# A nanobody against a bacterial DUF3791 domain-containing protein

The target is a DUF3791 domain-containing protein from bacteria.

Target sequence: MAEEMISKERIDYTIDLLITMAVEEIAEDTGKSPKEILPEFYSSKTGKALYDEQTRLWCNGPSYIAELYMDELSKRKI

Starting nanobody, numbered sequentially along the chain: QVQLVESGGGLVQAGGSLRLSCAASGSIFEIYLSGWYRQAPGKERELVAAIDSGSRTKYADSVKGRFTISRDNAKNTVYLQMNSLKPEDTAVYYCNFLVPTSDDDPGDAEPYWGKGTPVTVSS

Computed backbone of the complex, before any changes:
Amino acid sequence: MAEEMISKERIDYTIDLLITMAVEEIAEDTGKSPKEILPEFYSSKTGKALYDEQTRLWCNGPSYIAELYMDELSKRKI
Amino acid sequence: QVQLVESGGGLVQAGGSLRLSCAASGSIFEIYLSGWYRQAPGKERELVAAIDSGSRTKYADSVKGRFTISRDNAKNTVYLQMNSLKPEDTAVYYCNFLVPTSDDDPGDAEPYWGKGTPVTVSS
Repeated sequence: MAEEMISKERIDYTIDLLITMAVEEIAEDTGKSPKEILPEFYSSKTGKALYDEQTRLWCNGPSYIAELYMDELSKRKI
Repeated sequence: QVQLVESGGGLVQAGGSLRLSCAASGSIFEIYLSGWYRQAPGKERELVAAIDSGSRTKYADSVKGRFTISRDNAKNTVYLQMNSLKPEDTAVYYCNFLVPTSDDDPGDAEPYWGKGTPVTVSS
């Protein structure tokens, strides 16, 4: 029998927290508010990949995710 | 296999304090992320406090100034100090850790959850 809760719900809580903490780090690094960054993050390639459980990007820490997002921004030419 | 053990809950009078502990048993490499959540009967589970590997913290607005999250990496333990407790803080408190399963693959972390520790704040 599978266990009660190693489940999509527990992964979803983890993803939500990862986004929260990664956005706080991005805000600190860029000087923008988390409120300003959050919609940009959700629409970004990094944000979409994190929300897609099949990528397993959620198996990484928030600093890794923040770095990935900052790298994505640096590769966008203006 | 990693197991999380919560302790420190119980019954307390309003205005009182409790210190919750969440300790990992077994071998872990690093706690990438940890959070305390709470769930009152008939309500959704909500985030209370979080701490990452760089000791950056985040708190729910309802607990700011009253609760403090901290970590002791040598003991693989995260704490929630709860001061000025109110009856509305009554809930089952759950901790989670996001930790890699080995140091050979830092991108292979898994979330682990405690079974919950009940906290009751009486008026």

The structures and binding effects here are model predictions, and experiments might show otherwise.

## 1. D108L

In the starting design, the first reference, D108 of CDR3 forms a salt bridge with target R56. With D108L, the nanobody is expected to be a weaker binder. Leucine only grazes target C59, which probably gives too little in return for the lost charge pair.

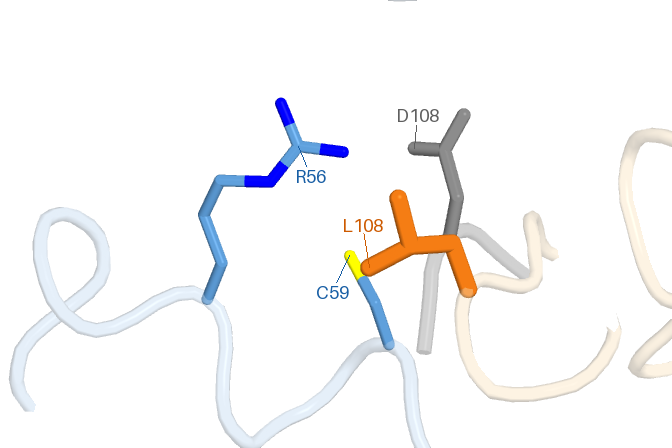
D108L beside target R56 and C59, with the old side chain gray, the new one orange and target residues blue. Dashes in these pictures mark polar contacts in a single prediction; the text follows the consensus of the predictions, so the two can differ.

## 2. Y32N+T101I+G107N

Binder Y32 rests against target N60 and G61, binder T101 has no lasting contact, and binder G107 brushes target C59 and N60. A weaker binder is expected. All three new residues touch the target only lightly, so uncompensated loss of the aromatic packing may contribute.

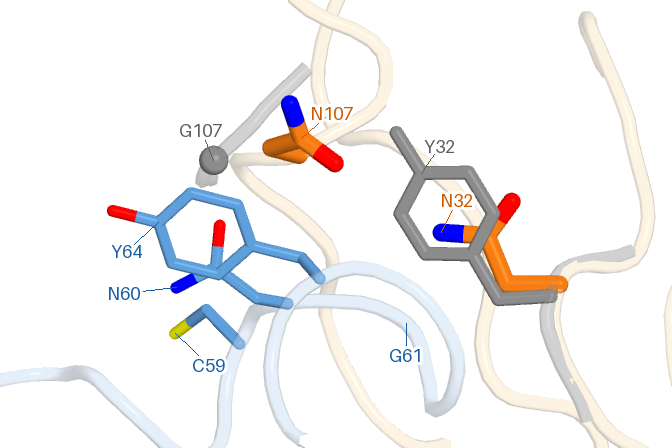
Y32N+G107N near target C59, N60, G61 and Y64.

## 3. S55G+G107N+P111V

Binder S55 has no steady partner, G107 skims target C59 and N60, and P111 lies against target T14 and W58. This variant is expected to bind more weakly than the reference. Its position on the target is uncertain, leaving no contacts to explain the decline.

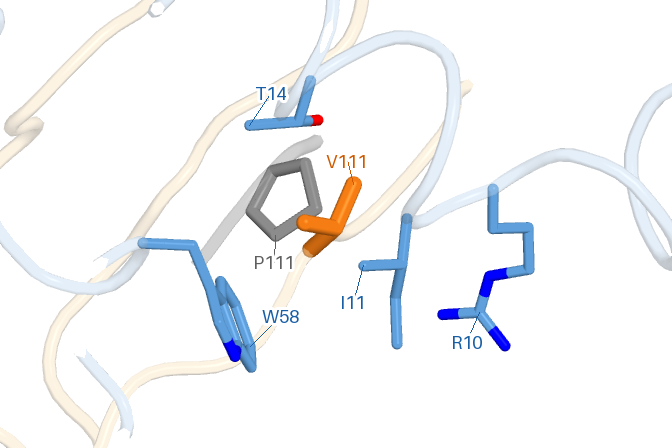
P111V among target R10, I11, T14 and W58.

## 4. R56L

The binder's R56, in CDR2, packs against target E25 and forms salt bridges with E25 and E28. R56L leaves predicted binding about the same, and the reference stays. Leucine lies against target M21, E24 and E25, while binder A50 and K58 gain packing nearby. These contacts plausibly offset the lost salt bridges.

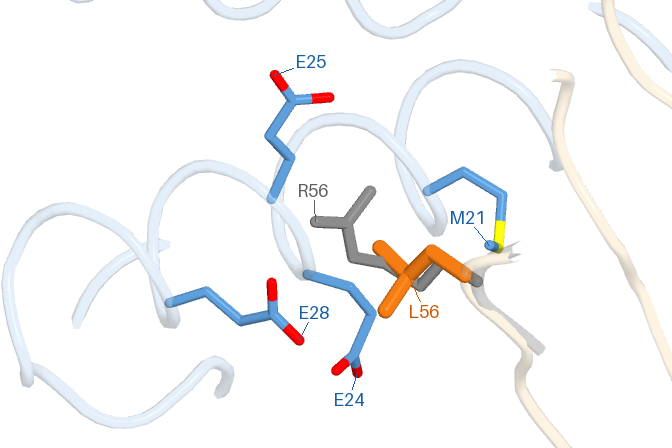
R56L beside target M21, E24, E25 and E28.

## 5. S34E+G107N+D108Y

Binder S34 just reaches target L17, G107 brushes target C59 and N60, and D108 pairs with target R56. The variant is expected to be a much weaker binder. No reliable complex emerges. Removing a salt bridge and placing a charge beside a hydrophobic leucine could both be costly.

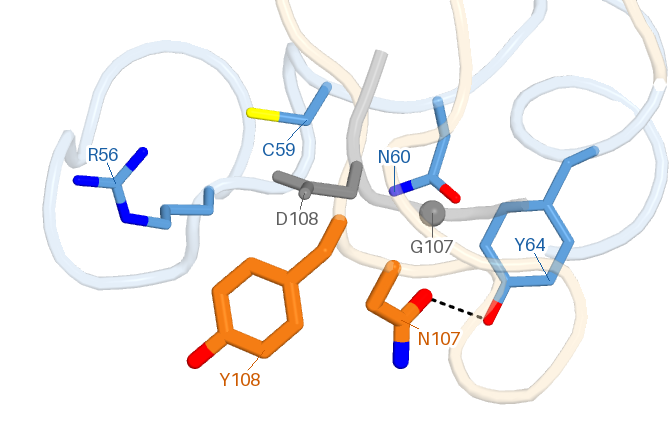
G107N+D108Y near target R56, C59, N60 and Y64.

## 6. A50F

The methyl group of A50, in CDR2, sits against target L17. Phenylalanine here is expected to make a far weaker binder. The variant cannot be placed with confidence, perhaps because the ring is too large for the space beside the target helix.

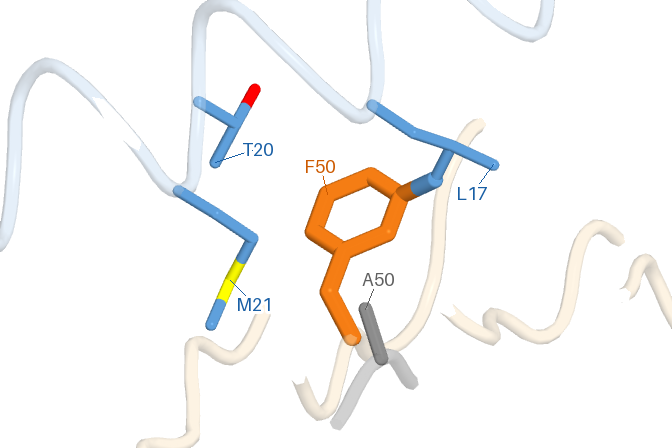
A50F facing target L17, T20 and M21.

## 7. A50S+D52N+R56I

In CDR2, A50 touches target L17, D52 meets target M21 near the like-charged E25, and R56 pairs with target E25 and E28. Expected binding is much weaker, and the bound arrangement is unresolved. Lost salt bridges and a more polar group beside target L17 may outweigh any relief of charge repulsion.

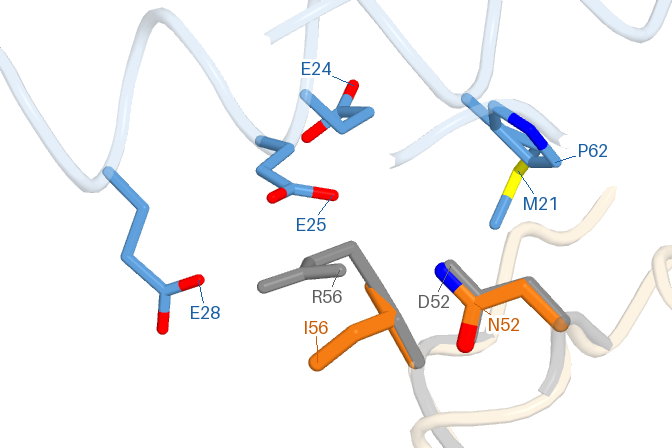
D52N+R56I, superposed on the reference pose, near target M21, E24, E25, E28 and P62.

## 8. G35F

G35, in CDR1, makes only glancing contact with target L17. The G35F variant is expected to be a far weaker binder. It has no dependable bound structure, but a ring in place of glycine could crowd either the interface or the nanobody's own fold.

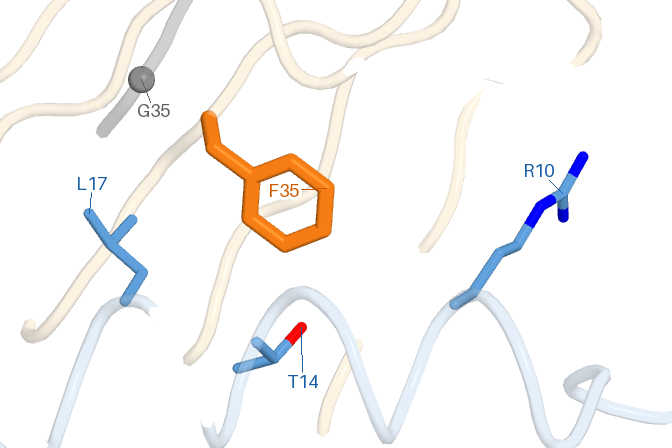
G35F near target R10, T14 and L17.

## 9. Y32N+G54D+P111V

Binder Y32 packs against target N60 and G61, G54 has no regular partner, and P111 meets target T14 and W58. The combination is expected to be a stronger binder and becomes the reference.

Binder N32 hydrogen-bonds to the backbone of target C59, and binder D54 to target S63, while V111 keeps proline's partners. Nearby, binder L98 trades target T14 for W58 and C59, binder L33 loses target M21, and binder D52 gains target P62 and is no longer close to E25. The new hydrogen bonds and eased repulsion probably help, though no single replacement can take the credit.

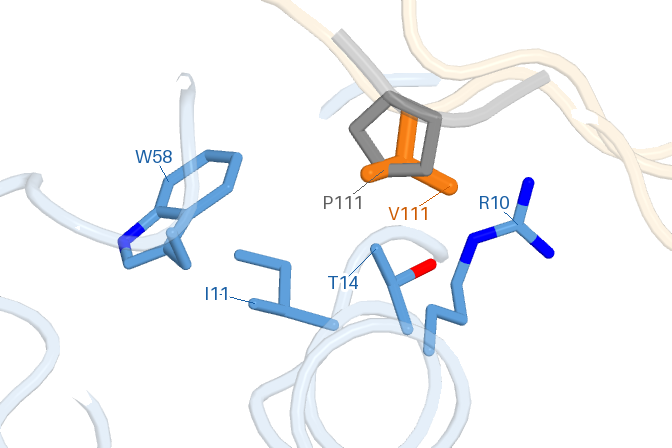
P111V beside target R10, I11, T14 and W58.

## 10. R56H+N96F+G107L

Binder R56 bridges to target E25 and E28, N96 grazes target T14, and G107 skims target R56, C59 and N60. Against the new reference, a much weaker binder is expected. With no trustworthy complex, the lost charge pairs and added bulk remain only possible causes.

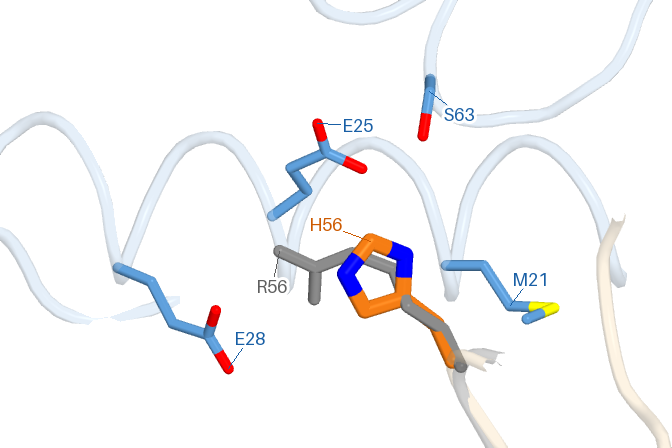
R56H near target M21, E25, E28 and S63.

## 11. L33M+N96T+P106L

Binder L33 rests on target L17 and L18, while N96 lightly touches target T14, and P106 target C59 and N60. Predicted binding is essentially unchanged, so the reference is kept. Methionine extends to target M21 and P62, T96 has no steady contact, and L106 grazes target Y64. Binder N32 loses its hydrogen bond, which may cancel the benefit of broader packing.

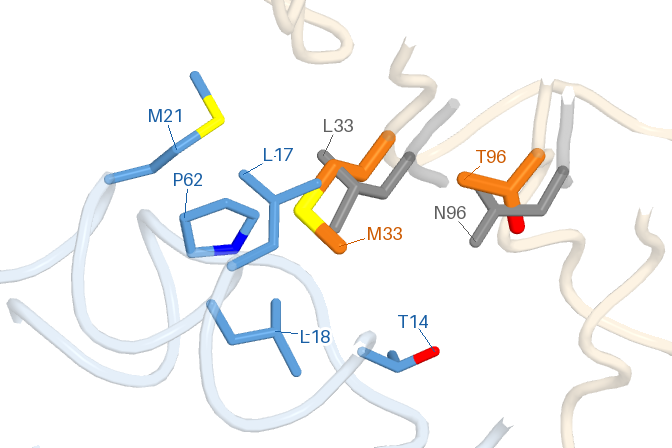
L33M+N96T among target T14, L17, L18, M21 and P62.

## 12. E30D+S55G+G107N

Binder E30 and S55 have no lasting target contacts, and G107 only brushes target R56, C59 and N60. The variant is expected to bind more strongly and takes over as the reference.

D30 and G55 remain without partners. N107 packs against target R56, hydrogen-bonds to it through the backbone, and also bonds to target N60. This hold on the target's loop residues may outweigh the loss of binder D108's salt bridge. All three replacements of variant 3 are now present, suggesting that their value depends on the surrounding sequence.

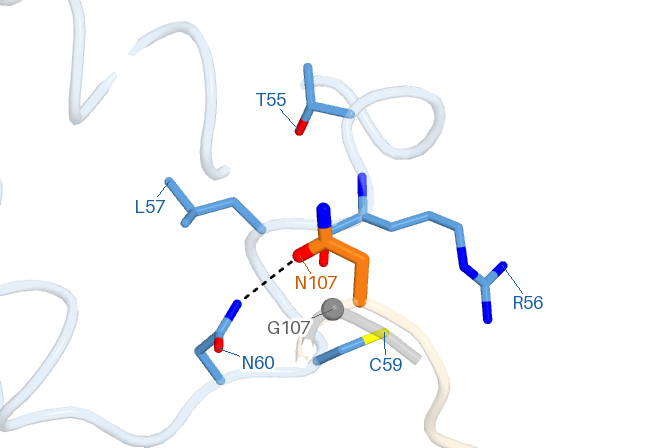
G107N beside target T55, R56, L57, C59 and N60.

## 13. T57F+A109V+V111A

Binder T57 grazes target M21, A109 touches target C59 and makes a backbone hydrogen bond to target R56, and V111 packs against target T14 and W58. The result is expected to be a far weaker binder.

F57 still only grazes M21, V109 moves its backbone bond to C59 and adds packing with N60, and A111 retains just a light touch on T14. Binder N32 also loses its hydrogen bond. Underfilling the site at position 111 is one likely contributor.

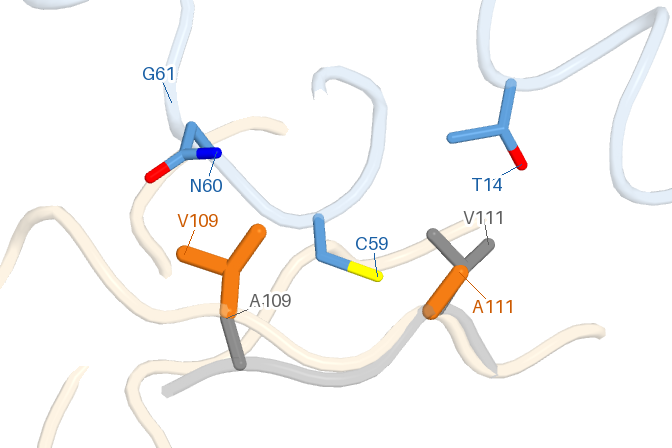
A109V+V111A, with the reference superposed on the new pose, near target T14, C59, N60 and G61.

## 14. P106R

P106, in CDR3, makes marginal contact with target C59 and N60. P106R is expected to give a stronger binder and is carried forward. Arginine hydrogen-bonds to target N60 and packs against N60 and Y64. Its length and flat, hydrogen-donating tip appear to suit this pairing of an amide and an aromatic ring.

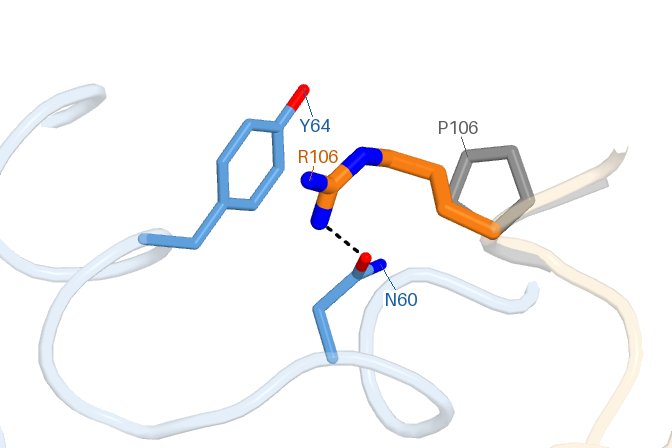
P106R beside target N60 and Y64.

## 15. V111F

Binder V111 lies against target T14 and W58, and its backbone hydrogen-bonds to target R10. With phenylalanine, a much weaker binder is expected. The ring keeps both packing partners and adds target I11, but the bond to R10 disappears. So do the bonds from binder Y37 and W113 to the backbones of target Y13 and R10. The extra bulk probably shifts the nanobody against this helix.

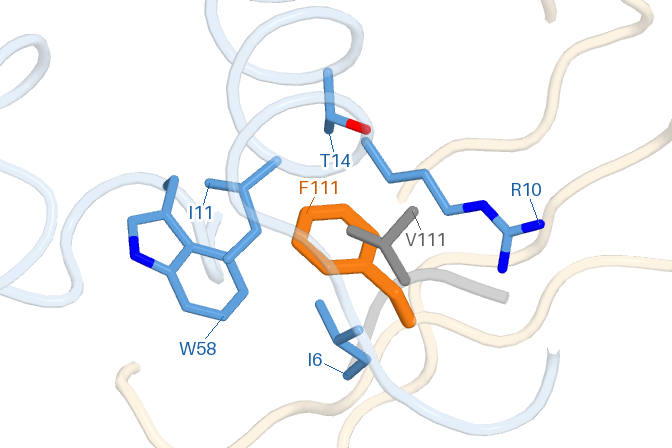
V111F among target I6, R10, I11, T14 and W58.

## 16. A50L+L98N+A109Q

Binder A50 contacts target L17, L98 covers target W58 and C59, and A109 touches C59 while its backbone bonds to target R56. This variant is expected to bind far more weakly. Its placement is unreliable, but crowding at position 50 and polar amides at two nonpolar contacts are plausible causes.

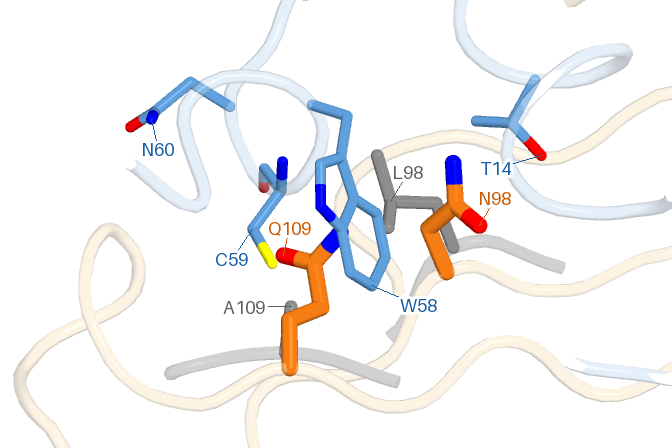
L98N+A109Q near target T14, W58, C59 and N60.

## 17. A50M

Binder A50 packs against target L17 alone. A50M is expected to be a much weaker binder. Methionine reaches target L17, T20 and M21, while binder L33 loses its contact with M21. Together with A50F, this suggests a tight site where a larger side chain disturbs its neighbors even as it adds contacts.

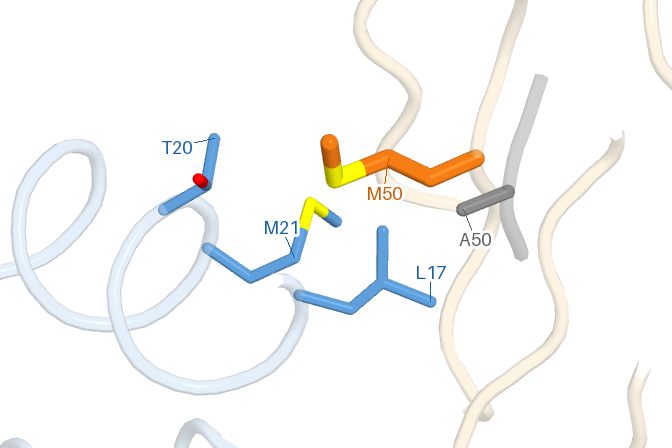
A50M facing target L17, T20 and M21.

## 18. D52F+R56Y+R106E

Binder D52 rests on target M21 and P62, binder R56 pairs with target E25 and E28, and R106 engages target N60 and Y64. The expectation is a far weaker binder. No credible complex is available to explain it, though removing two well-engaged arginines and adding two rings could disrupt both loops.

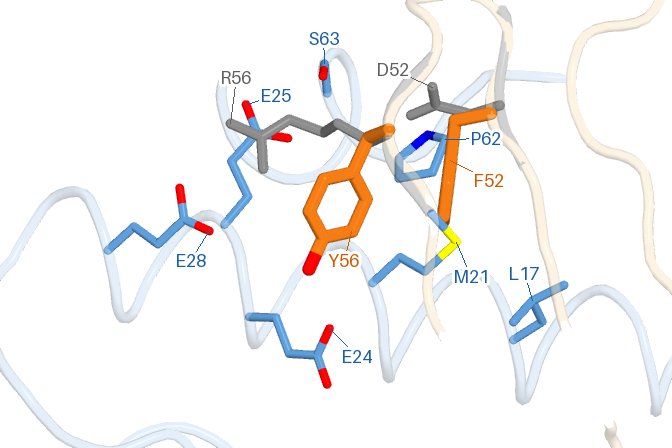
D52F+R56Y, superposed on the reference pose, near target M21, E24, E25, E28 and P62.

## The final design and what the target favors

The best design is variant 14, which carries E30D+Y32N+G54D+S55G+P106R+G107N+P111V and is expected to be a much stronger binder than the starting nanobody.

Final sequence: QVQLVESGGGLVQAGGSLRLSCAASGSIFDINLSGWYRQAPGKERELVAAIDSDGRTKYADSVKGRFTISRDNAKNTVYLQMNSLKPEDTAVYYCNFLVPTSDDDRNDAEVYWGKGTPVTVSS

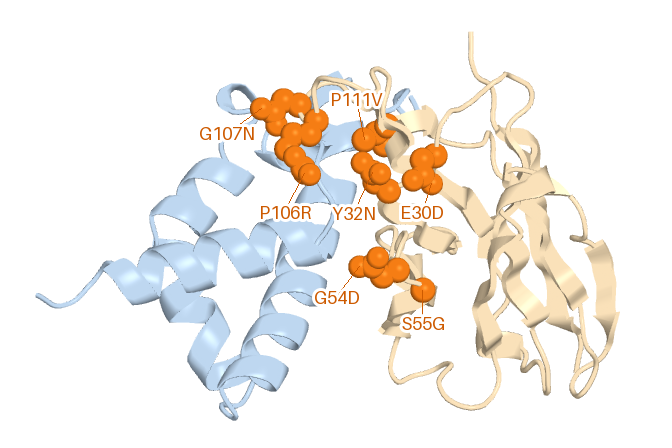
The final complex, with the target pale blue, the binder pale orange and side chains that differ from the start as orange spheres.

The predictions favor nonpolar side chains of closely matched size at the center of the interface. Binder L33, L47 and a small A50 cover the helical patch around target L17, while binder L98 and a medium-sized V111 meet target T14, W58 and C59. Framework residues Y37, R45 and W113 hold target R10 and Y13.

Around this center, the predictions favor hydrogen-bonding side chains: binder N32 for the backbone of target C59, D54 for target S63, and R106 and N107 for target N60. Only R106 has its benefit isolated by a single replacement. Binder R56 and K58 complement the acidic target residues E24, E25 and E28, although leucine at binder position 56 is predicted to serve about as well.

The clearest thing to avoid is added bulk at binder positions 35, 50 and 111, where single replacements sharply weaken predicted binding. Shrinking position 111 to alanine or making nonpolar contacts polar also looks unfavorable, though that evidence comes only from combined replacements.